Engineer: What is the target?

Analyst: The sulfur carrier subunit of bacterial molybdopterin synthase.

Engineer: Its sequence is: MQEDPACLPVIVKLPAALVRLFPEASRQVEIPASVATVGDAIDALDRRWPGMRDRICDTTPSIRRHMNVFVSGERATLETRLAPGAEVVVLTAISGG

The starting design, an 84-residue minibinder, is: GELAEVVEDIAEFLISRMLRAHQRNVPPRRIRRRIRRFIDFFIRRFRELADEEDEEAVRQFEAILMFLYRRAIRLYIRRFGEDQ

This is the structural model for those sequences.
Amino acid sequence: MQEDPACLPVIVKLPAALVRLFPEASRQVEIPASVATVGDAIDALDRRWPGMRDRICDTTPSIRRHMNVFVSGERATLETRLAPGAEVVVLTAISGG
Amino acid sequence: GELAEVVEDIAEFLISRMLRAHQRNVPPRRIRRRIRRFIDFFIRRFRELADEEDEEAVRQFEAILMFLYRRAIRLYIRRFGEDQ
């Protein structure tokens, strides 16, 4: 059954370490349904919290080695497309040691 | 500390995946298998990123993650203990 794309925001779940670094960031952030890819969603985060993209992505660009991103339970890249209502989960793969 | 935060974020992810699978009527044995595959993935990623000289950190990560796996299974059974 088709979702109503205009009404379902993309949900981004952020790891605790990122939330601590950015004022007013929360563990769960709604992004407008108009974003097309994981990369677009991260760019939207960066517009609200400058520096967020640099924490998740390197300059290639790609998702940093120390990060894992999942879309609806499947491992994702910056090019992974997002359906309305998709859940993007950002996790750190290793502590900052 | 920081390792605990990484592991707690993983635990929240695993619990969320368990609940979603349950809501979609995935059989409990398949849910457990899926969660174990996620755990194996996270352990592999941690090992790939850790230096060989940091074997203690790898062992600690594995131990904590296995603890969380067992905890997640207990919480699932406690919440939905209709499956025997």

Where does it sit?

Analyst: Its first two helices cover the target's strand residues F70, V89 and L91, the tail around I94, and a polar rim including R20 and R27. All structures and outcomes here are model predictions, untested by experiment.

Engineer: What do E2->H and L49->S do to the binder?

Analyst: The predicted effect is strongly negative. L49, in helix 2, rests against target R65, H66 and I94, while serine only grazes that area. Position 2, in helix 1, is peripheral either way, so lost packing is the likelier cause.

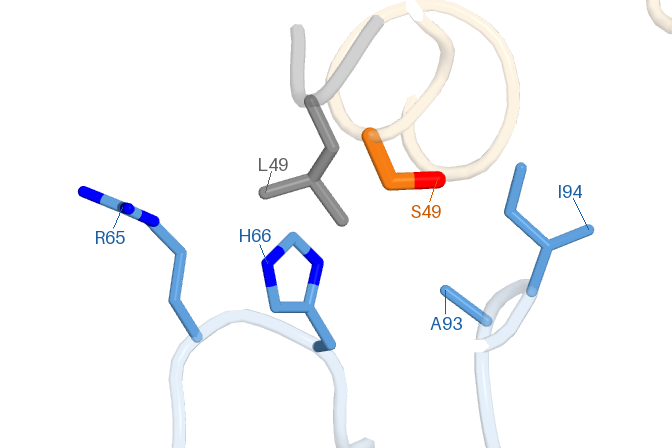
L49->S near target R65, H66 and I94, with the old side chain gray, the new orange and target residues blue. Only one of the repeated predictions is pictured each time, with dashes for its possible hydrogen bonds; the text counts only contacts that most of the models share.

Engineer: And E5->D with D9->S, in helix 1?

Analyst: They rank far lower, with no reliable docking. E5 pairs with target R20, while D9 pairs with target R27 and hydrogen-bonds to the A16 backbone. Aspartate keeps its charge at 5, so the neutral serine is more suspect.

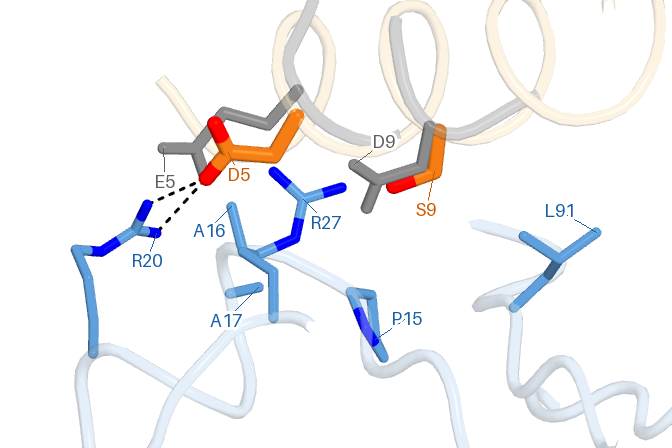
E5->D and D9->S near target A16, R20 and R27.

Engineer: What about V6->Q and R17->A, in the same helix?

Analyst: They are predicted to destabilize the complex greatly. Glutamine touches target I94 where valine touched S95. Alanine gives up arginine's salt bridge to target E87 and hydrogen bond to the S72 backbone, and new contacts elsewhere apparently cannot compensate.

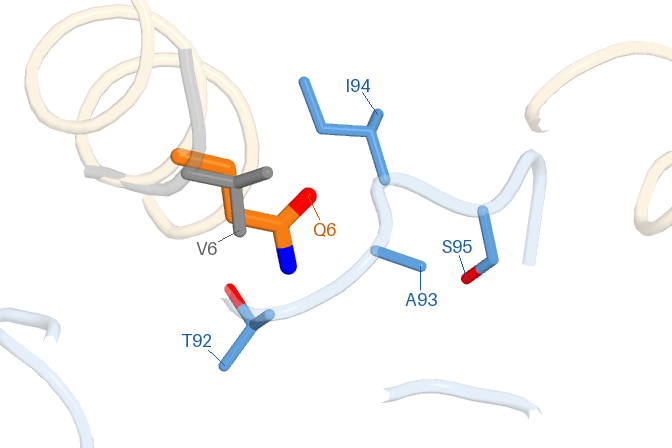
V6->Q near target I94 and S95.

Engineer: E2->L with R45->L?

Analyst: That is computed to be very unfavorable, and the binder's placement becomes uncertain. R45, in helix 2, hydrogen-bonds to target N68 and the R65 backbone. Leucine can do neither, though the edit at 2 may contribute.

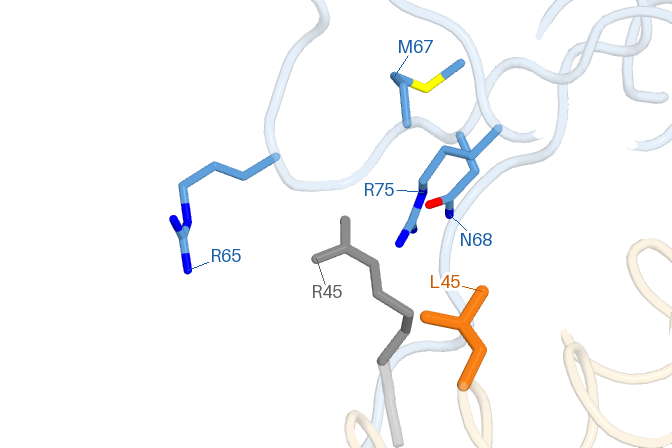
R45->L near target R65 and N68.

Engineer: Suppose R17->A comes with F41->I.

Analyst: The pair ranks much lower, without a dependable pose. Besides losing R17's polar bonds, it replaces a flat helix 2 ring lying against target N68, F70 and R75 with a smaller, branched group.

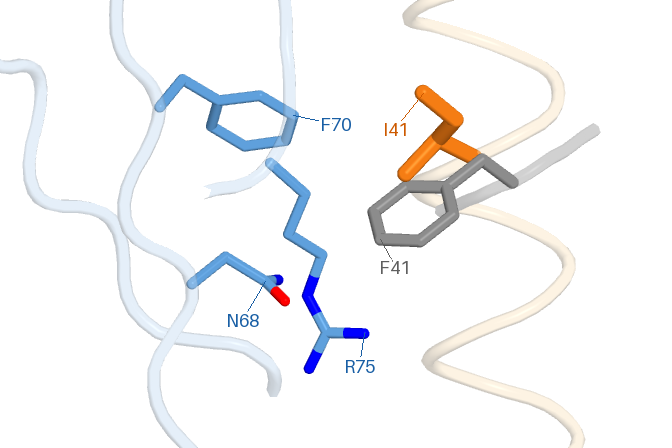
F41->I near target N68, F70 and R75.

Engineer: How do F13->Q and F46->L fare?

Analyst: They are expected to reduce affinity sharply, and no convincing complex emerges. F13, in helix 1, covers target F70, V89 and L91, a greasy patch that probably suits an amide poorly. F46, in helix 2, meets target I94.

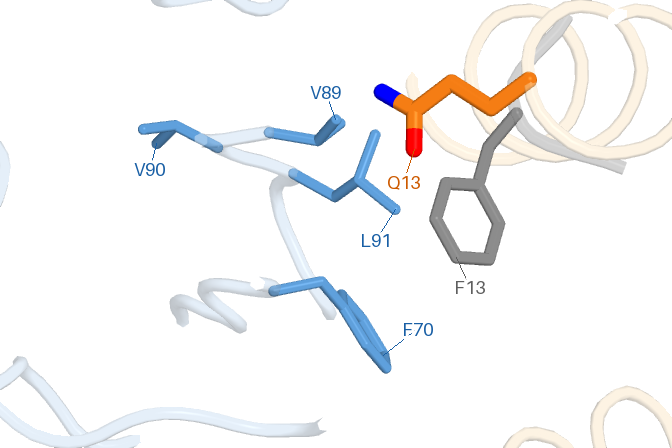
F13->Q near target F70, V89 and L91, with the variant laid onto the earlier design's pose.

Engineer: And F13->Q with F46->A?

Analyst: The predicted effect is negative, though less severe. Glutamine reaches target V89 and L91 but misses F70, alanine only brushes I94, and binder R17 loses its salt bridge. The contacts don't explain why alanine fares better than leucine.

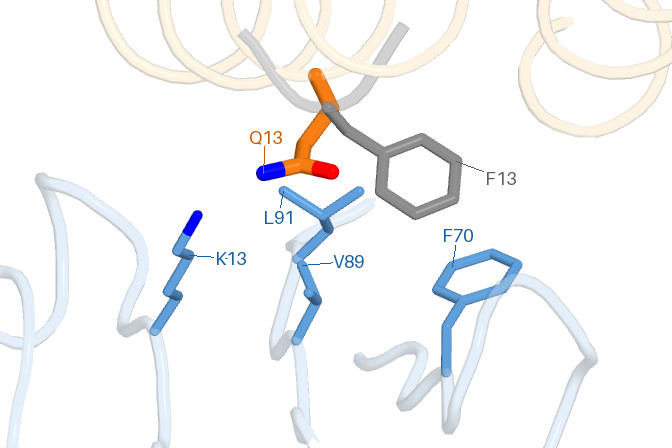
F13->Q near target F70, V89 and L91.

Engineer: What happens with E5->D and I39->V?

Analyst: This trial ranks higher and becomes the parent sequence. The shorter acid still touches target A16 and pairs with R20, while position 39, in helix 2, has no lasting target contact either way. The contacts leave the gain unexplained, but it points to D9->S as the earlier problem.

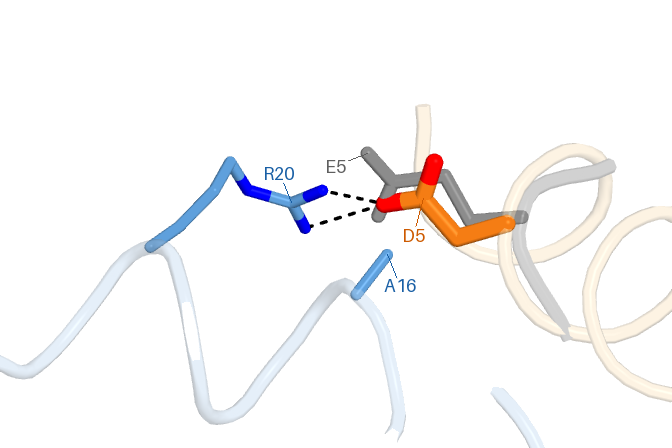
E5->D near target A16 and R20.

Engineer: From there, F13->L and R20->N on the binder?

Analyst: They are computed to be highly unfavorable, leaving the pose unresolved. Leucine is hydrophobic but may cover the target's F70 patch less fully. Asparagine also removes the charge that binder R20, in helix 1, offers target E87.

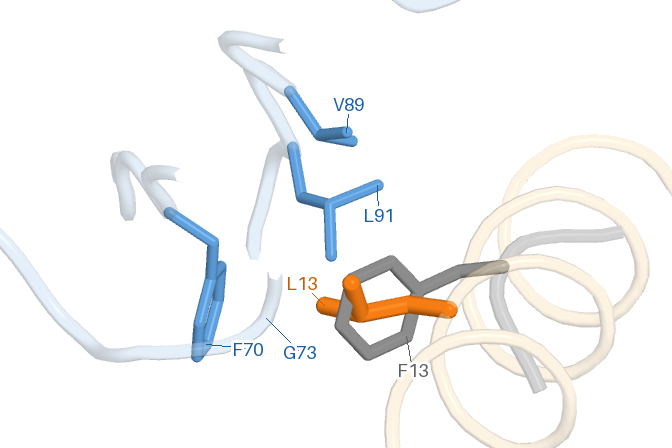
F13->L near target F70, V89 and L91.

Engineer: R45->Q with L49->F?

Analyst: The ranking is about the same, so the parent sequence stays. Glutamine keeps the hydrogen bond to target N68, loses the one to R65, touches A93 and removes a positive charge near R75. Phenylalanine keeps leucine's partners.

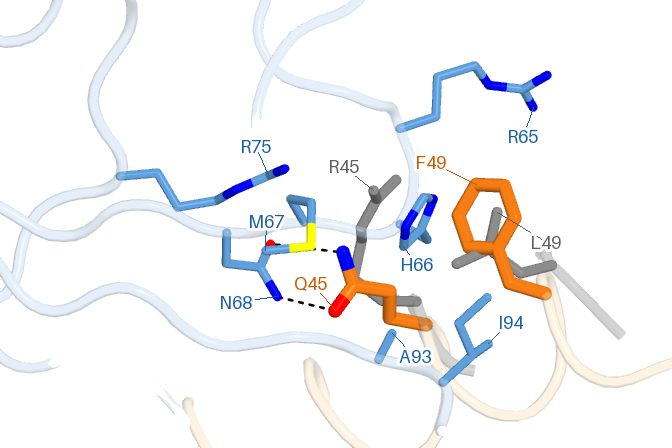
R45->Q and L49->F near target R65, N68, A93 and I94.

Engineer: What of E12->D and F42->Y?

Analyst: They are predicted to destabilize the complex severely, with no trustworthy placement. F42, in helix 2, sits on target F70 and L91, where a hydroxyl may be costly to bury. Shortening E12, in helix 1, could also strain its salt bridge to target R27.

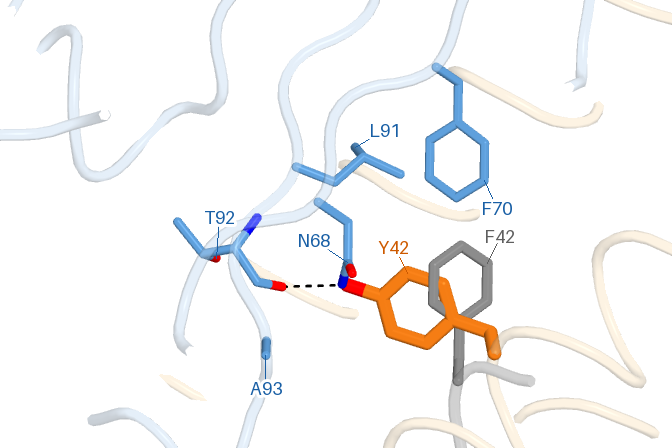
F42->Y near target F70 and L91.

Engineer: D5->N and F41->W?

Analyst: The predicted effect is heavily negative. Neutral asparagine loses the salt bridge to target R20. Tryptophan retains target N68 and R75 but leaves F70, and binder R45 stops bonding to N68, perhaps displaced by the larger ring.

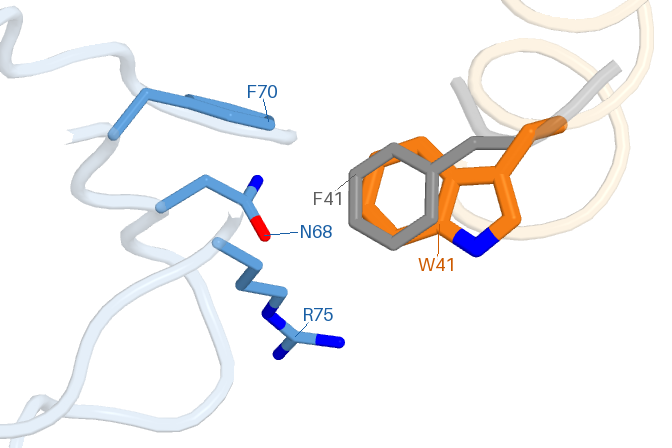
F41->W near target N68, F70 and R75.

Engineer: How about V6->I with F46->Y?

Analyst: They are expected to enhance affinity, and both enter the parent sequence. Isoleucine adds target I94 to valine's contacts with T92 and S95. Tyrosine stays against I94 and gains a hydrogen bond to S95. Both plausibly hold the target's tail better, though their shares cannot be separated.

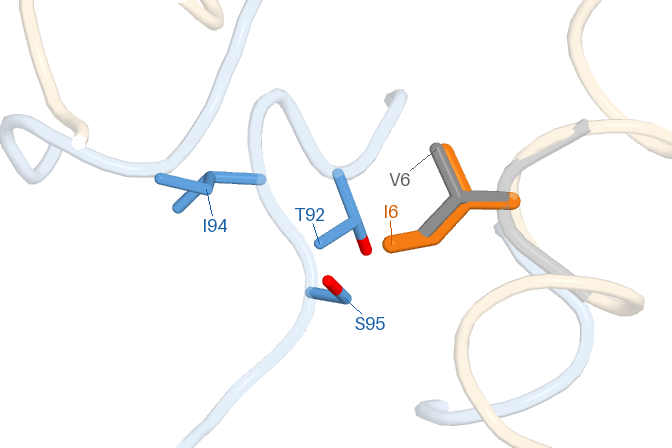
V6->I near target T92, I94 and S95.

Engineer: I10->T and F38->N?

Analyst: These rank far lower. F38, in helix 2, lies against target F70 and G73, and asparagine loses both. Position 10, in helix 1, makes no persistent target contact, but a polar threonine might weaken the binder's own packing.

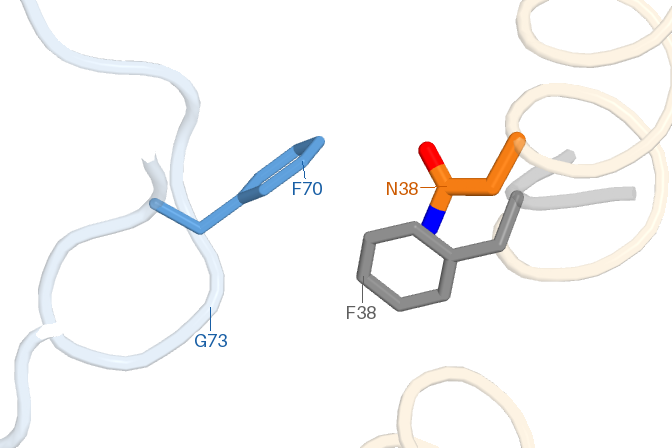
F38->N near target F70 and G73.

Engineer: What if F38->L accompanies F42->Y?

Analyst: That is computed to be strongly unfavorable, and the docking is uncertain. Two rings around target F70 change together, one shrinking and one gaining a hydroxyl. F42->Y has now appeared in two large declines, though never alone.

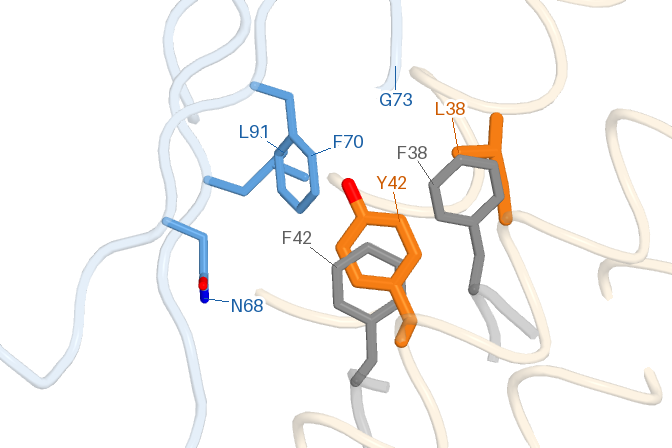
F38->L and F42->Y near target F70, G73 and L91.

Engineer: And F38->M with F41->K?

Analyst: They are expected to reduce affinity greatly, with no settled pose. Flexible chains replace two rings on target F70, and lysine may be repelled by target R75.

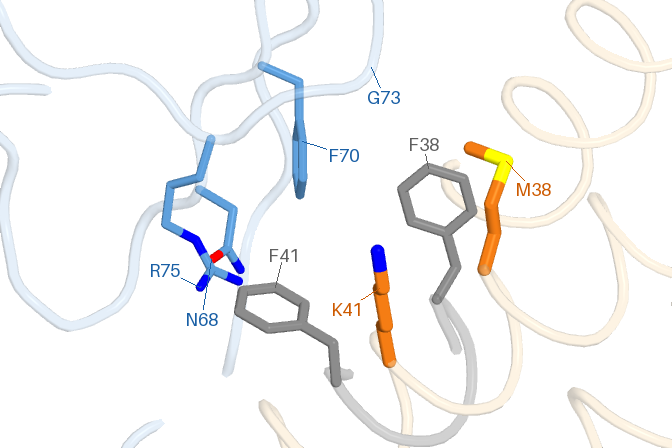
F38->M and F41->K near target F70, G73 and R75.

Engineer: E2->P and R34->L?

Analyst: The predicted effect is essentially neutral, and neither is kept. E2 now touches target S95 and hydrogen-bonds to the G96 backbone, whereas proline only skims them, so that bond seems dispensable. Position 34, in helix 2, stays clear of the target.

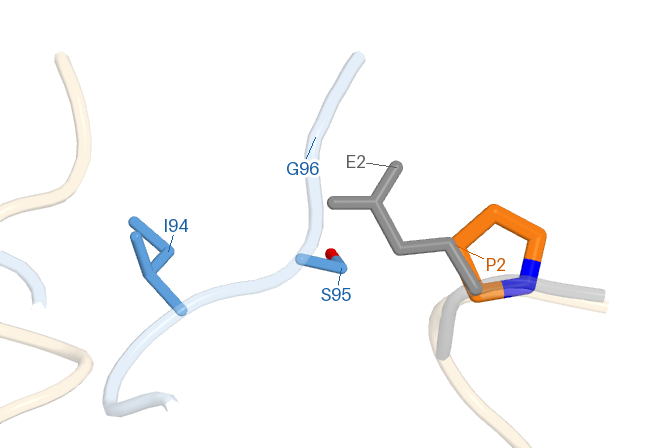
E2->P near target S95 and G96.

Engineer: What about R20->L and R45->Q on the binder?

Analyst: They rank about level, leaving the parent sequence unchanged. Leucine loses the salt bridge to target E87 but also a likely repulsion from K13. Glutamine again bonds to target N68 and touches A93. This tolerance at 20 suggests F13->L drove the earlier decline.

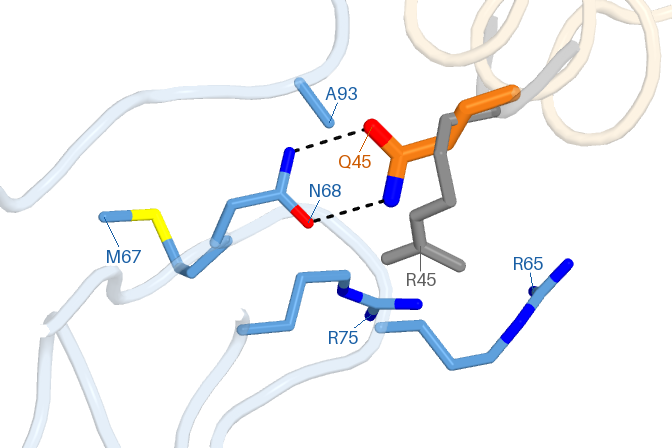
R45->Q near target N68, R75 and A93.

Engineer: Which design is best overall?

Analyst: The one carrying E5->D, V6->I, I39->V and F46->Y, which ranks higher than the start and has a confidently predicted interface: GELADIVEDIAEFLISRMLRAHQRNVPPRRIRRRIRRFVDFFIRRYRELADEEDEEAVRQFEAILMFLYRRAIRLYIRRFGEDQ

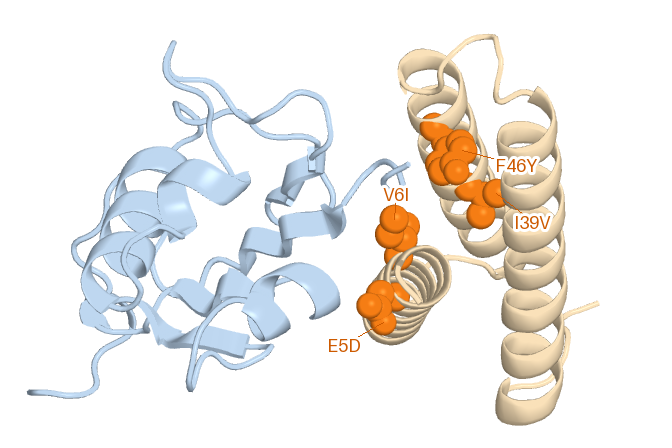
The final complex, with the target pale blue, the binder pale orange and side chains that differ from the start as orange spheres.

Engineer: So what does this target want?

Analyst: The predictions favor phenylalanines at binder positions 13, 38, 41 and 42, surrounding target F70. Every trial altering one ranks lower, although edits always come in pairs. Along the target's tail they favor isoleucine at 6, tyrosine at 46 and a large hydrophobic residue at 49.

At the rim, they favor binder acids at 5, 9 and 12 facing target R20 and R27, arginine at 17 reaching the target's S72 backbone, and arginine or glutamine at 45 bonding to target N68. Binder positions 2, 20 and 34 look more permissive. The predictions argue against neutralizing those acids, shrinking 17 or 49, and making the four central rings smaller, larger or more polar.